Tuning an antibody against a bacterial DNA-binding protein

The target is a DNA-binding protein from Enterobacterales, or possibly one domain of it.

Target sequence: MSVWLTAKECASLPGMPGREHNVRNKLDKYAGGNTEYRRRREGTKAFEYHIDCLPDVARAAVQSRMARQVLAETST

The starting antibody Fv, with heavy and light chains each numbered sequentially: VH: QVQLQQSGAELVKPGASVKISCKASGYTSTRIWMNWVKQRPGKGLEWIGQIYLGNGITNYNGKFKGKATLTADKSSSTAYMQFSSLTSEDSAVYFCARGDDYYPDALAYWGQGTTLTVSS VL: DIQMTQTTSSLSASLGDRVSISCRASQDVDNDLNWYQQKPDGTVKLLIHYTKYLASGVPSRFSGSGFGTDYSLTITNLEQEDIATYFCQQTLNVPETFGAGTKLEIK

Computed backbone of the complex, before any changes:
């Protein structure tokens, strides 16, 4: 599953800053201008970043949240 | 348990090029950034840049763009820093340093340093 | 670029003392601030990451604090092996930058 997140969606994840501007700076550092890791979210001015840009502590937190969401959806 | 082994000291003439290596052992992840740091005698630490072992993405201190080139060979867990057009101001100890895949910016592992001497 | 200022270039203290080393950033670094120890033989060791979290194997007599632009490293119960130069580093923005260092001597 390919997951793409905005800086706002990454704010306050483990290993990430809380303020959106600082999150964007860190994500831009990790993406290094590579379009495989950074793209414009369709219909917005915001950029989104591939989950593989994240430090593993933050990536694991996102993956756990998504796994819980899938389980909740399939158990109803 | 991660150990970083750097190549040996270099004595070179002005205008030469040199390539310094940094080999990691004890941990095989490619989801890490290798950082390079300069220290002139009696001076502090100066960040040169970093390279991601997984795909070769680089970030440079603009002061070192055009002077230093970072490359990596992920199959051998080795990072390289090549200098061009050396001057006496490039004489320094050069460290490689890295974090881990959980906290990539916390440089928990440092190489022993490589002394570069540029003299006429 | 973010400038990291350690205004004290050296200090002397006695065994058992408590010392604090200051580091000021030219702009808010959102706690993205590390501390390193460089021994006289040149070896470098991570002490603290993200303002306050101790690196593995670092004695609890080391601690870090701060926010915004103002950060400090505190060492209590100084021991002989604490003779070193201490550097702060911000990792929020490229280029990542270090302070000039504070040399600690034990008299």
């Amino acid at each position: 599953m390919s997951v793409w997140l905005t800086a706002k969606e990454c704010a306050s994840l483990p290993g990430m800053p809380g303020r959106e501007h600082n999150v964007r700076n860190k994500l831009d550092k990790y993406a290094g201008g590579n379009t495989e890791y950074r793209r414009r979210r369709e219909g917005t001015k915001a950029f989104e970043y591939h989950i593989d840009c994240l430090p593993d502590v933050a990536r694991a937190a996102v993956q756990s949240r998504m796994a819980r969401q899938v389980l909740a959806e399939t158990s109803t | 348990q991660v150990q970083l082994q750097q190549s040996g000291a270099e004595l070179v003439k002005p205008g030469a090029s040199v390539k310094i290596s940094c080999k990691a052992s004890g941990y095989t992840s490619t989801r890490i950034w290798m950082n390079w740091v300069k220290q002139r005698p009696g001076k502090g630490l100066e960040w040169i840049g970093q390279i991601y072992l997984g795909n070769g993405i680089t970030n440079y201190n603009g002061k070192f763009k055009g002077k230093a080139t970072l490359t990596a060979d992920k199959s051998s867990s080795t990072a390289y820093m090549q200098f061009s057009s050396l001057t006496s101001e490039d004489s320094a100890v050069y460290f490689c340093a890295r974090g881990d895949d959980y906290y990539p910016d916390a440089l928990a592992y440092w190489g022993q340093g490589t002394t570069l001497t540029v003299s006429s | 670029d973010i400038q990291m200022t350690q205004t004290t270039s050296s200090l002397s203290a006695s065994l058992g003392d408590r010392v604090s080393i200051s580091c000021r950033a030219s702009q808010d670094v959102d706690n993205d601030l590390n501390w390193y120890q460089q021994k006289p033989d040149g070896t470098v060791k991570l002490l603290i990451h993200y303002t306050k979290y101790l690196a593995s194997g670092v004695p609890s007599r080391f601690s870090g604090s701060g926010f915004g632009t103002d950060y400090s490293l505190t060492i209590t119960n100084l021991e002989q092996e604490d003779i070193a130069t201490y550097f702060c580093q911000q990792t929020l923005n490229v280029p990542e930058t270090f302070g000039a260092g504070t040399k600690l001597e034990i008299k």

The site runs from a loop carrying Pro17 and Arg19, along a helix bearing Asn22, Lys26, Lys29 and Tyr30, to a patch around Asp56 and Val57. All structures and outcomes here come from a predictive model, and real binding may differ.

1. Heavy Asp101→Arg + heavy Tyr102→Gln. In CDR-H3, Asp101 sits beside the target's like-charged Asp56, while Tyr102 leans on Asp56 and Val57. The pair is predicted to boost binding and becomes the running best. Arg101 forms a salt bridge with Asp56, and Gln102 hydrogen-bonds to the Val57 backbone. Relieving charge repulsion probably helps, though either mutation could be responsible.

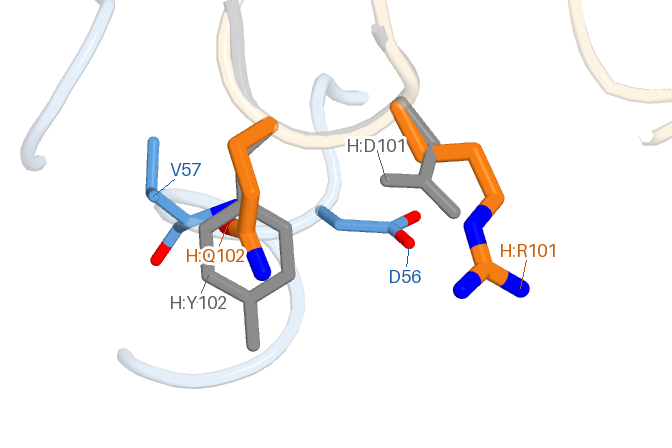
Heavy Asp101→Arg + Tyr102→Gln near target Asp56 and Val57, with old side chains gray, new ones orange and target residues blue. Here and below, any dashes link polar atoms that lie close in one sampled model; the text follows the consensus of the predictions, so the two can differ.

2. Light Asp30→Tyr. This CDR-L1 aspartate touches the target's Pro17, pairs with Arg19 and hydrogen-bonds to Asn22. The result is a large predicted loss. Tyrosine merely rests against Asn22, suggesting that a bulky ring cannot replace those polar links.

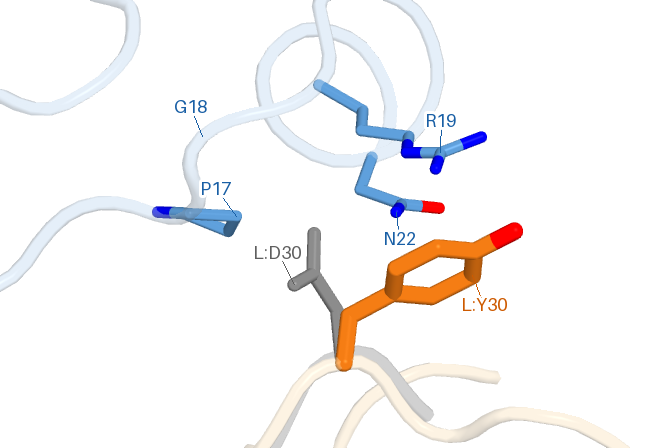
Light Asp30→Tyr beside target Pro17, Gly18, Arg19 and Asn22.

3. Light Asp28→Tyr + light Thr91→Ser. Asp28 makes a salt bridge with target Arg19, and Thr91's backbone hydrogen-bonds to target Lys29. By the model, this design is less likely to bind. Tyr28 lies against Arg19 without complementing its charge, and Ser91 only grazes Lys26. Either lost link could matter.

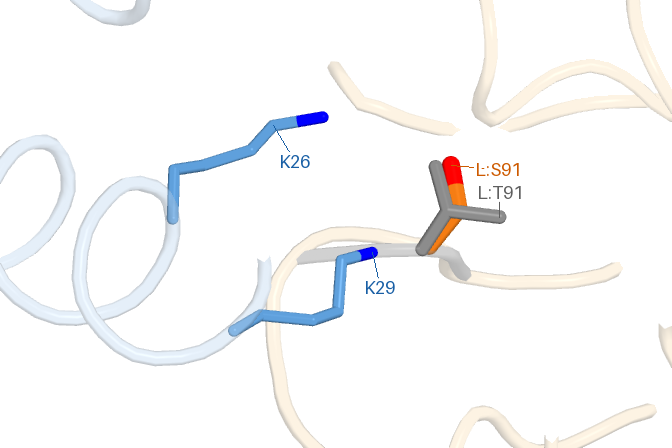
Light Thr91→Ser near target Lys26 and Lys29.

4. Heavy Asn55→Tyr + heavy Tyr103→Ile. Asn55, in CDR-H2, skims the target's Asn34 and Tyr37, while Tyr103 rests on Val57. Together they are predicted to diminish binding. Tyr55 gains a hydrogen bond to Asn34, but Ile103 has no lasting contact, and heavy Arg31 loses its salt bridge to Asp56. The losses may outweigh the new bond.

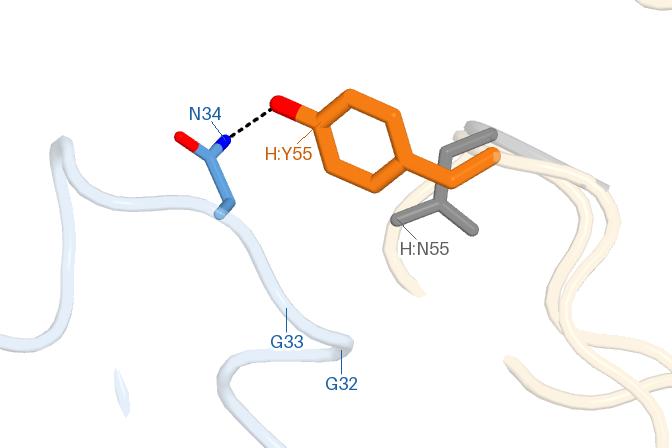
Heavy Asn55→Tyr near target Gly32, Gly33 and Asn34, with the old binder laid onto the new pose.

5. Heavy Gln102→Ile. The glutamine touches target Val57 and hydrogen-bonds to its backbone. A predicted loss follows. Isoleucine's side chain cannot hydrogen-bond and hardly reaches the patch, and neighboring heavy Tyr103 also leaves Val57. A nonpolar side chain evidently does not guarantee better packing here.

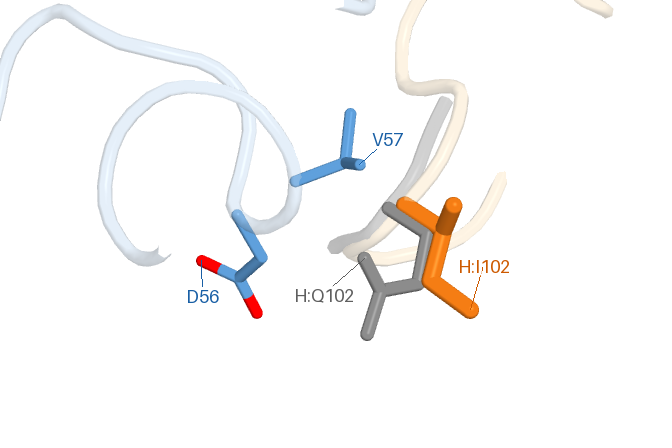
Heavy Gln102→Ile beside target Asp56 and Val57.

6. Light Asp32→Thr. This CDR-L1 aspartate forms a salt bridge with target Lys26. The mutation is predicted to diminish binding. Threonine only brushes Pro17 and Lys26. Light Thr91 picks up hydrogen bonding to that lysine, but a neutral partner seems a poor substitute for an acid.

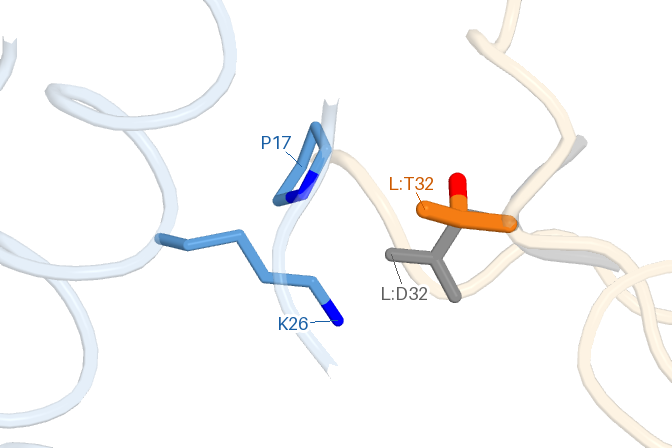
Light Asp32→Thr near target Pro17 and Lys26.

7. Heavy Ile57→Trp + light Asp30→Gly. Ile57 nestles against the target's Ala31, Gly32, Asn34 and Tyr37, while Asp30 engages Pro17, Arg19 and Asn22. The model rates this design less likely to bind. Both new residues make only faint contact. Tryptophan may be too large and glycine too small, but their effects cannot be separated.

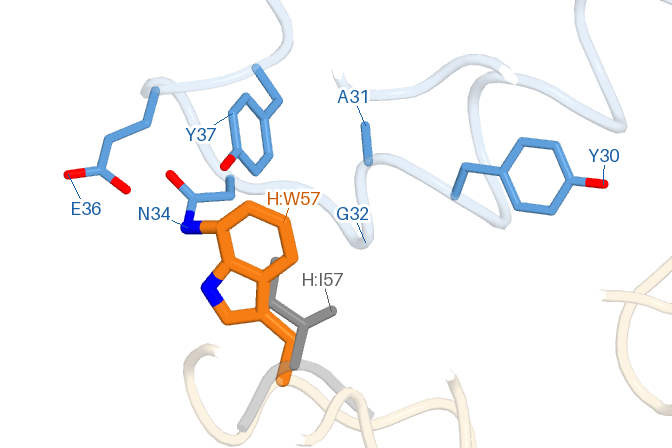
Heavy Ile57→Trp near target Ala31, Gly32, Asn34 and Tyr37.

8. Light Tyr50→Ile. The CDR-L2 tyrosine has only glancing contact with target Met16 and Pro17. This mutation brings a predicted gain and joins the running best. Ile50 settles against Gly15 and the antibody shifts: heavy Trp33 moves from Tyr30 to Lys29, and heavy Arg31 trades its Asp56 salt bridge for contact with Tyr37. The smaller side chain may let the Fv seat better.

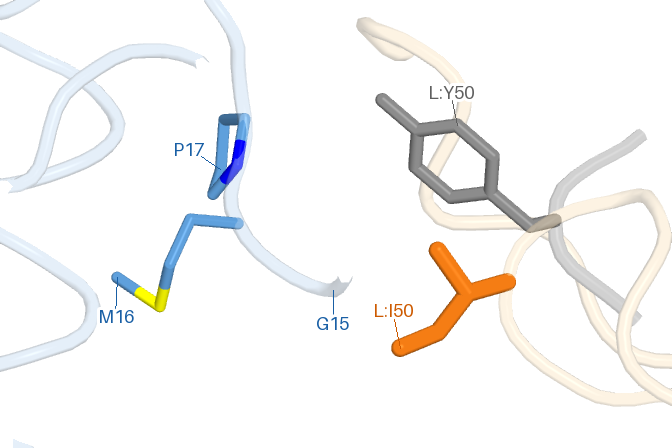
Light Tyr50→Ile beside target Gly15, Met16 and Pro17.

9. Heavy Arg101→Asp + heavy Gln102→Tyr. These restore the starting residues. Arg101 now hydrogen-bonds to the backbones of target Asp52 and Asp56 and lies near like-charged Arg59, while Gln102 touches Asp56. The reversal is predicted to diminish binding sharply. Asp101 again crowds Asp56, Tyr102 returns to Asp56 and Val57, and the pose shifts, pulling heavy Trp33 off Lys29. Repulsion between the acids is again a plausible cause.

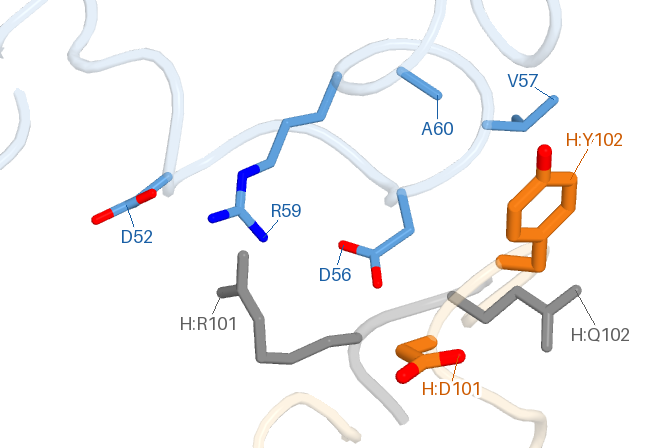
Heavy Arg101→Asp + Gln102→Tyr near target Asp52, Asp56, Val57 and Arg59.

10. Heavy Gln102→Ile + light Leu92→Tyr. Gln102 lies against target Asp56, and Leu92, in CDR-L3, against Asn22. The design is much less likely to bind, by the model. Ile102 again makes little contact. Tyr92 still meets Asn22, but light Asp30 loses its hold on Pro17 and Gly18, so the ring may disturb that corner, adding to isoleucine's cost.

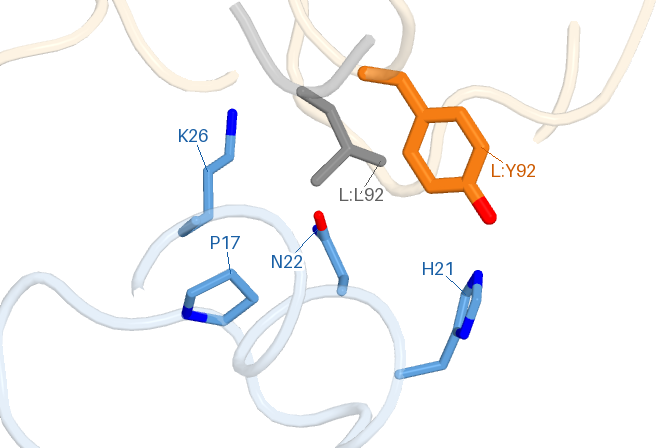
Light Leu92→Tyr near target Pro17, His21, Asn22 and Lys26.

11. Heavy Ala106→Gly + light Asp30→Gln. Ala106 has no consistent target contact. Asp30 touches the target's Pro17 and Arg19 and hydrogen-bonds to Asn22 and the Gly18 and Arg19 backbones. The pair is predicted to boost binding and is carried forward. Gln30 keeps the same contacts and Gly106 adds none, so neither explains the gain directly. Elsewhere, heavy Gln50 now hydrogen-bonds to Lys29, heavy Tyr103 to Lys26, and heavy Arg31 to the Tyr30 backbone. Glycine may let CDR-H3 resettle, but it is not tested alone.

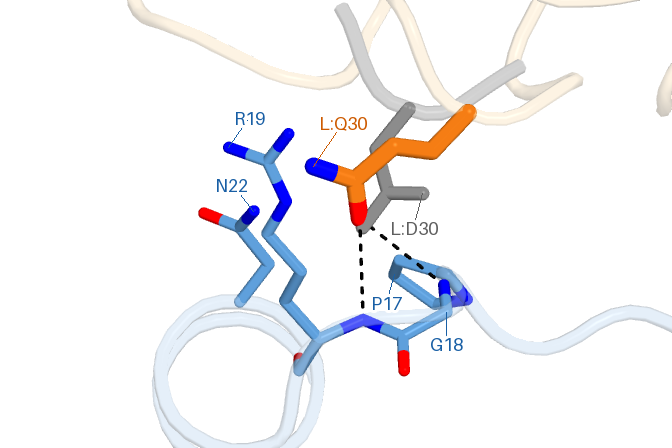
Light Asp30→Gln beside target Pro17, Gly18, Arg19 and Asn22.

12. Heavy Trp33→Phe + light Leu92→Glu. Trp33, in CDR-H1, lies along target Lys29 and hydrogen-bonds to its backbone, while Leu92 contacts Pro17 and Asn22. The predicted loss is large. Phe33 still touches Lys29 but lacks the indole NH for bonding, and heavy Gln50 releases that lysine. Glu92 hydrogen-bonds to Asn22 but leaves Pro17. Either mutation could be costly.

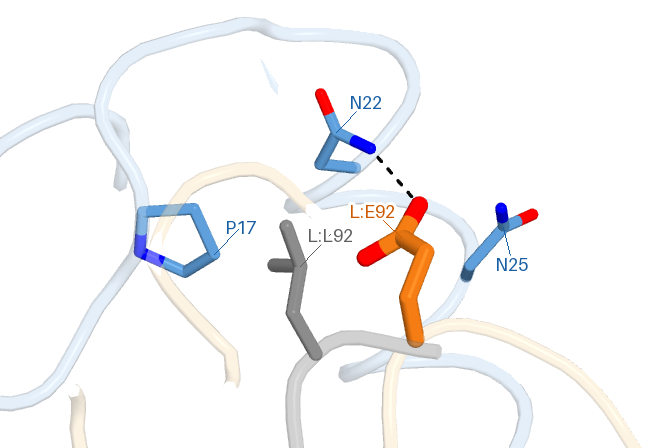
Light Leu92→Glu near target Pro17, Asn22 and Asn25.

13. Heavy Trp33→Phe + heavy Gln50→Met. Both original residues hydrogen-bond to target Lys29. Binding is predicted to diminish steeply. The replacements keep only nonpolar contact with the lysine, suggesting that it needs polar partners as well as cover. Phe33 features in both this design and the previous one, but never alone.

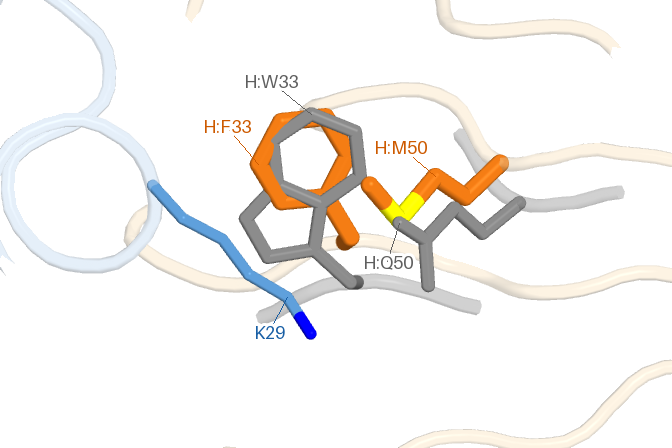
Heavy Trp33→Phe + Gln50→Met around target Lys29.

14. Heavy Arg101→Trp + heavy Asp105→His. Arg101 sits near target Arg59, while Asp105 forms salt bridges with Lys26 and Lys29 and hydrogen-bonds to Tyr30. The model finds this design far less likely to bind. The pose shifts, with Trp101's backbone bonding to Arg59 and His105 meeting Tyr30, Pro55 and the Cys53 backbone. Losing the acid shared by both lysines is the likeliest cause, though tryptophan may contribute.

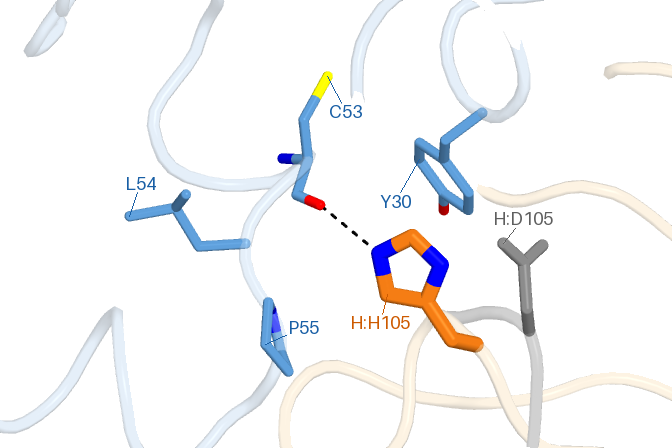
Heavy Asp105→His near target Tyr30, Cys53, Leu54 and Pro55, with the old binder laid onto the new pose.

15. Heavy Tyr103→Phe. The tyrosine hydrogen-bonds to target Lys26 and rests against Pro55. Removing just its hydroxyl produces a large predicted loss. Phe103 moves to Val57, and heavy Gln50 loses its bond to Lys29. The hydroxyl probably anchors the ring and helps hold the surrounding network together.

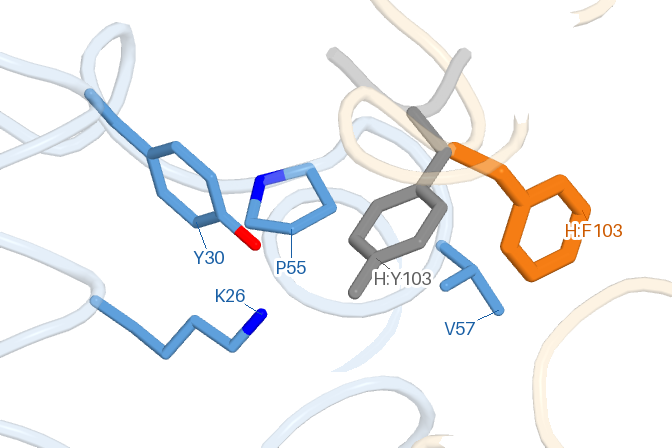
Heavy Tyr103→Phe among target Lys26, Tyr30, Pro55 and Val57.

The best overall is design 11, carrying heavy Asp101→Arg + Tyr102→Gln + Ala106→Gly and light Asp30→Gln + Tyr50→Ile. Its interface is modelled with confidence, and it is predicted to be far more likely to bind than the start.

Final sequences: VH: QVQLQQSGAELVKPGASVKISCKASGYTSTRIWMNWVKQRPGKGLEWIGQIYLGNGITNYNGKFKGKATLTADKSSSTAYMQFSSLTSEDSAVYFCARGDRQYPDGLAYWGQGTTLTVSS VL: DIQMTQTTSSLSASLGDRVSISCRASQDVQNDLNWYQQKPDGTVKLLIHITKYLASGVPSRFSGSGFGTDYSLTITNLEQEDIATYFCQQTLNVPETFGAGTKLEIK

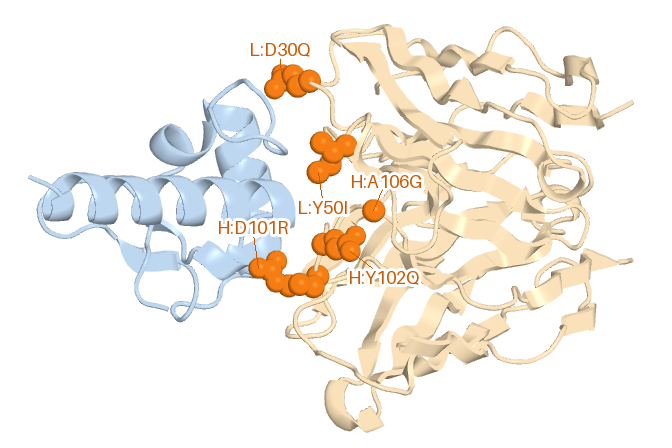
The final complex, with the target pale blue, the binder pale orange and side chains that differ from the start as orange spheres.

Above all, the predictions favor acids and hydrogen-bonding side chains around the target's Lys26 and Lys29. Heavy Asp105 serves both. Light Asp32 and heavy Tyr103 hold Lys26, while heavy Trp33, heavy Gln50 and light Glu96 surround Lys29. Only Asp32 and Tyr103 are tested individually.

Along the target's Gly15–Asn22 stretch, the model prefers aliphatic side chains at light 50 and 92, and a medium-sized polar one at light 30. Near Asp56, it favors heavy Arg101 with Gln102, although the arginine's early salt bridge does not persist. The things to avoid are an acid facing Asp56, isoleucine at heavy 102, bulky rings at the light-chain positions facing that stretch, and mutations that strip polar partners from the lysines.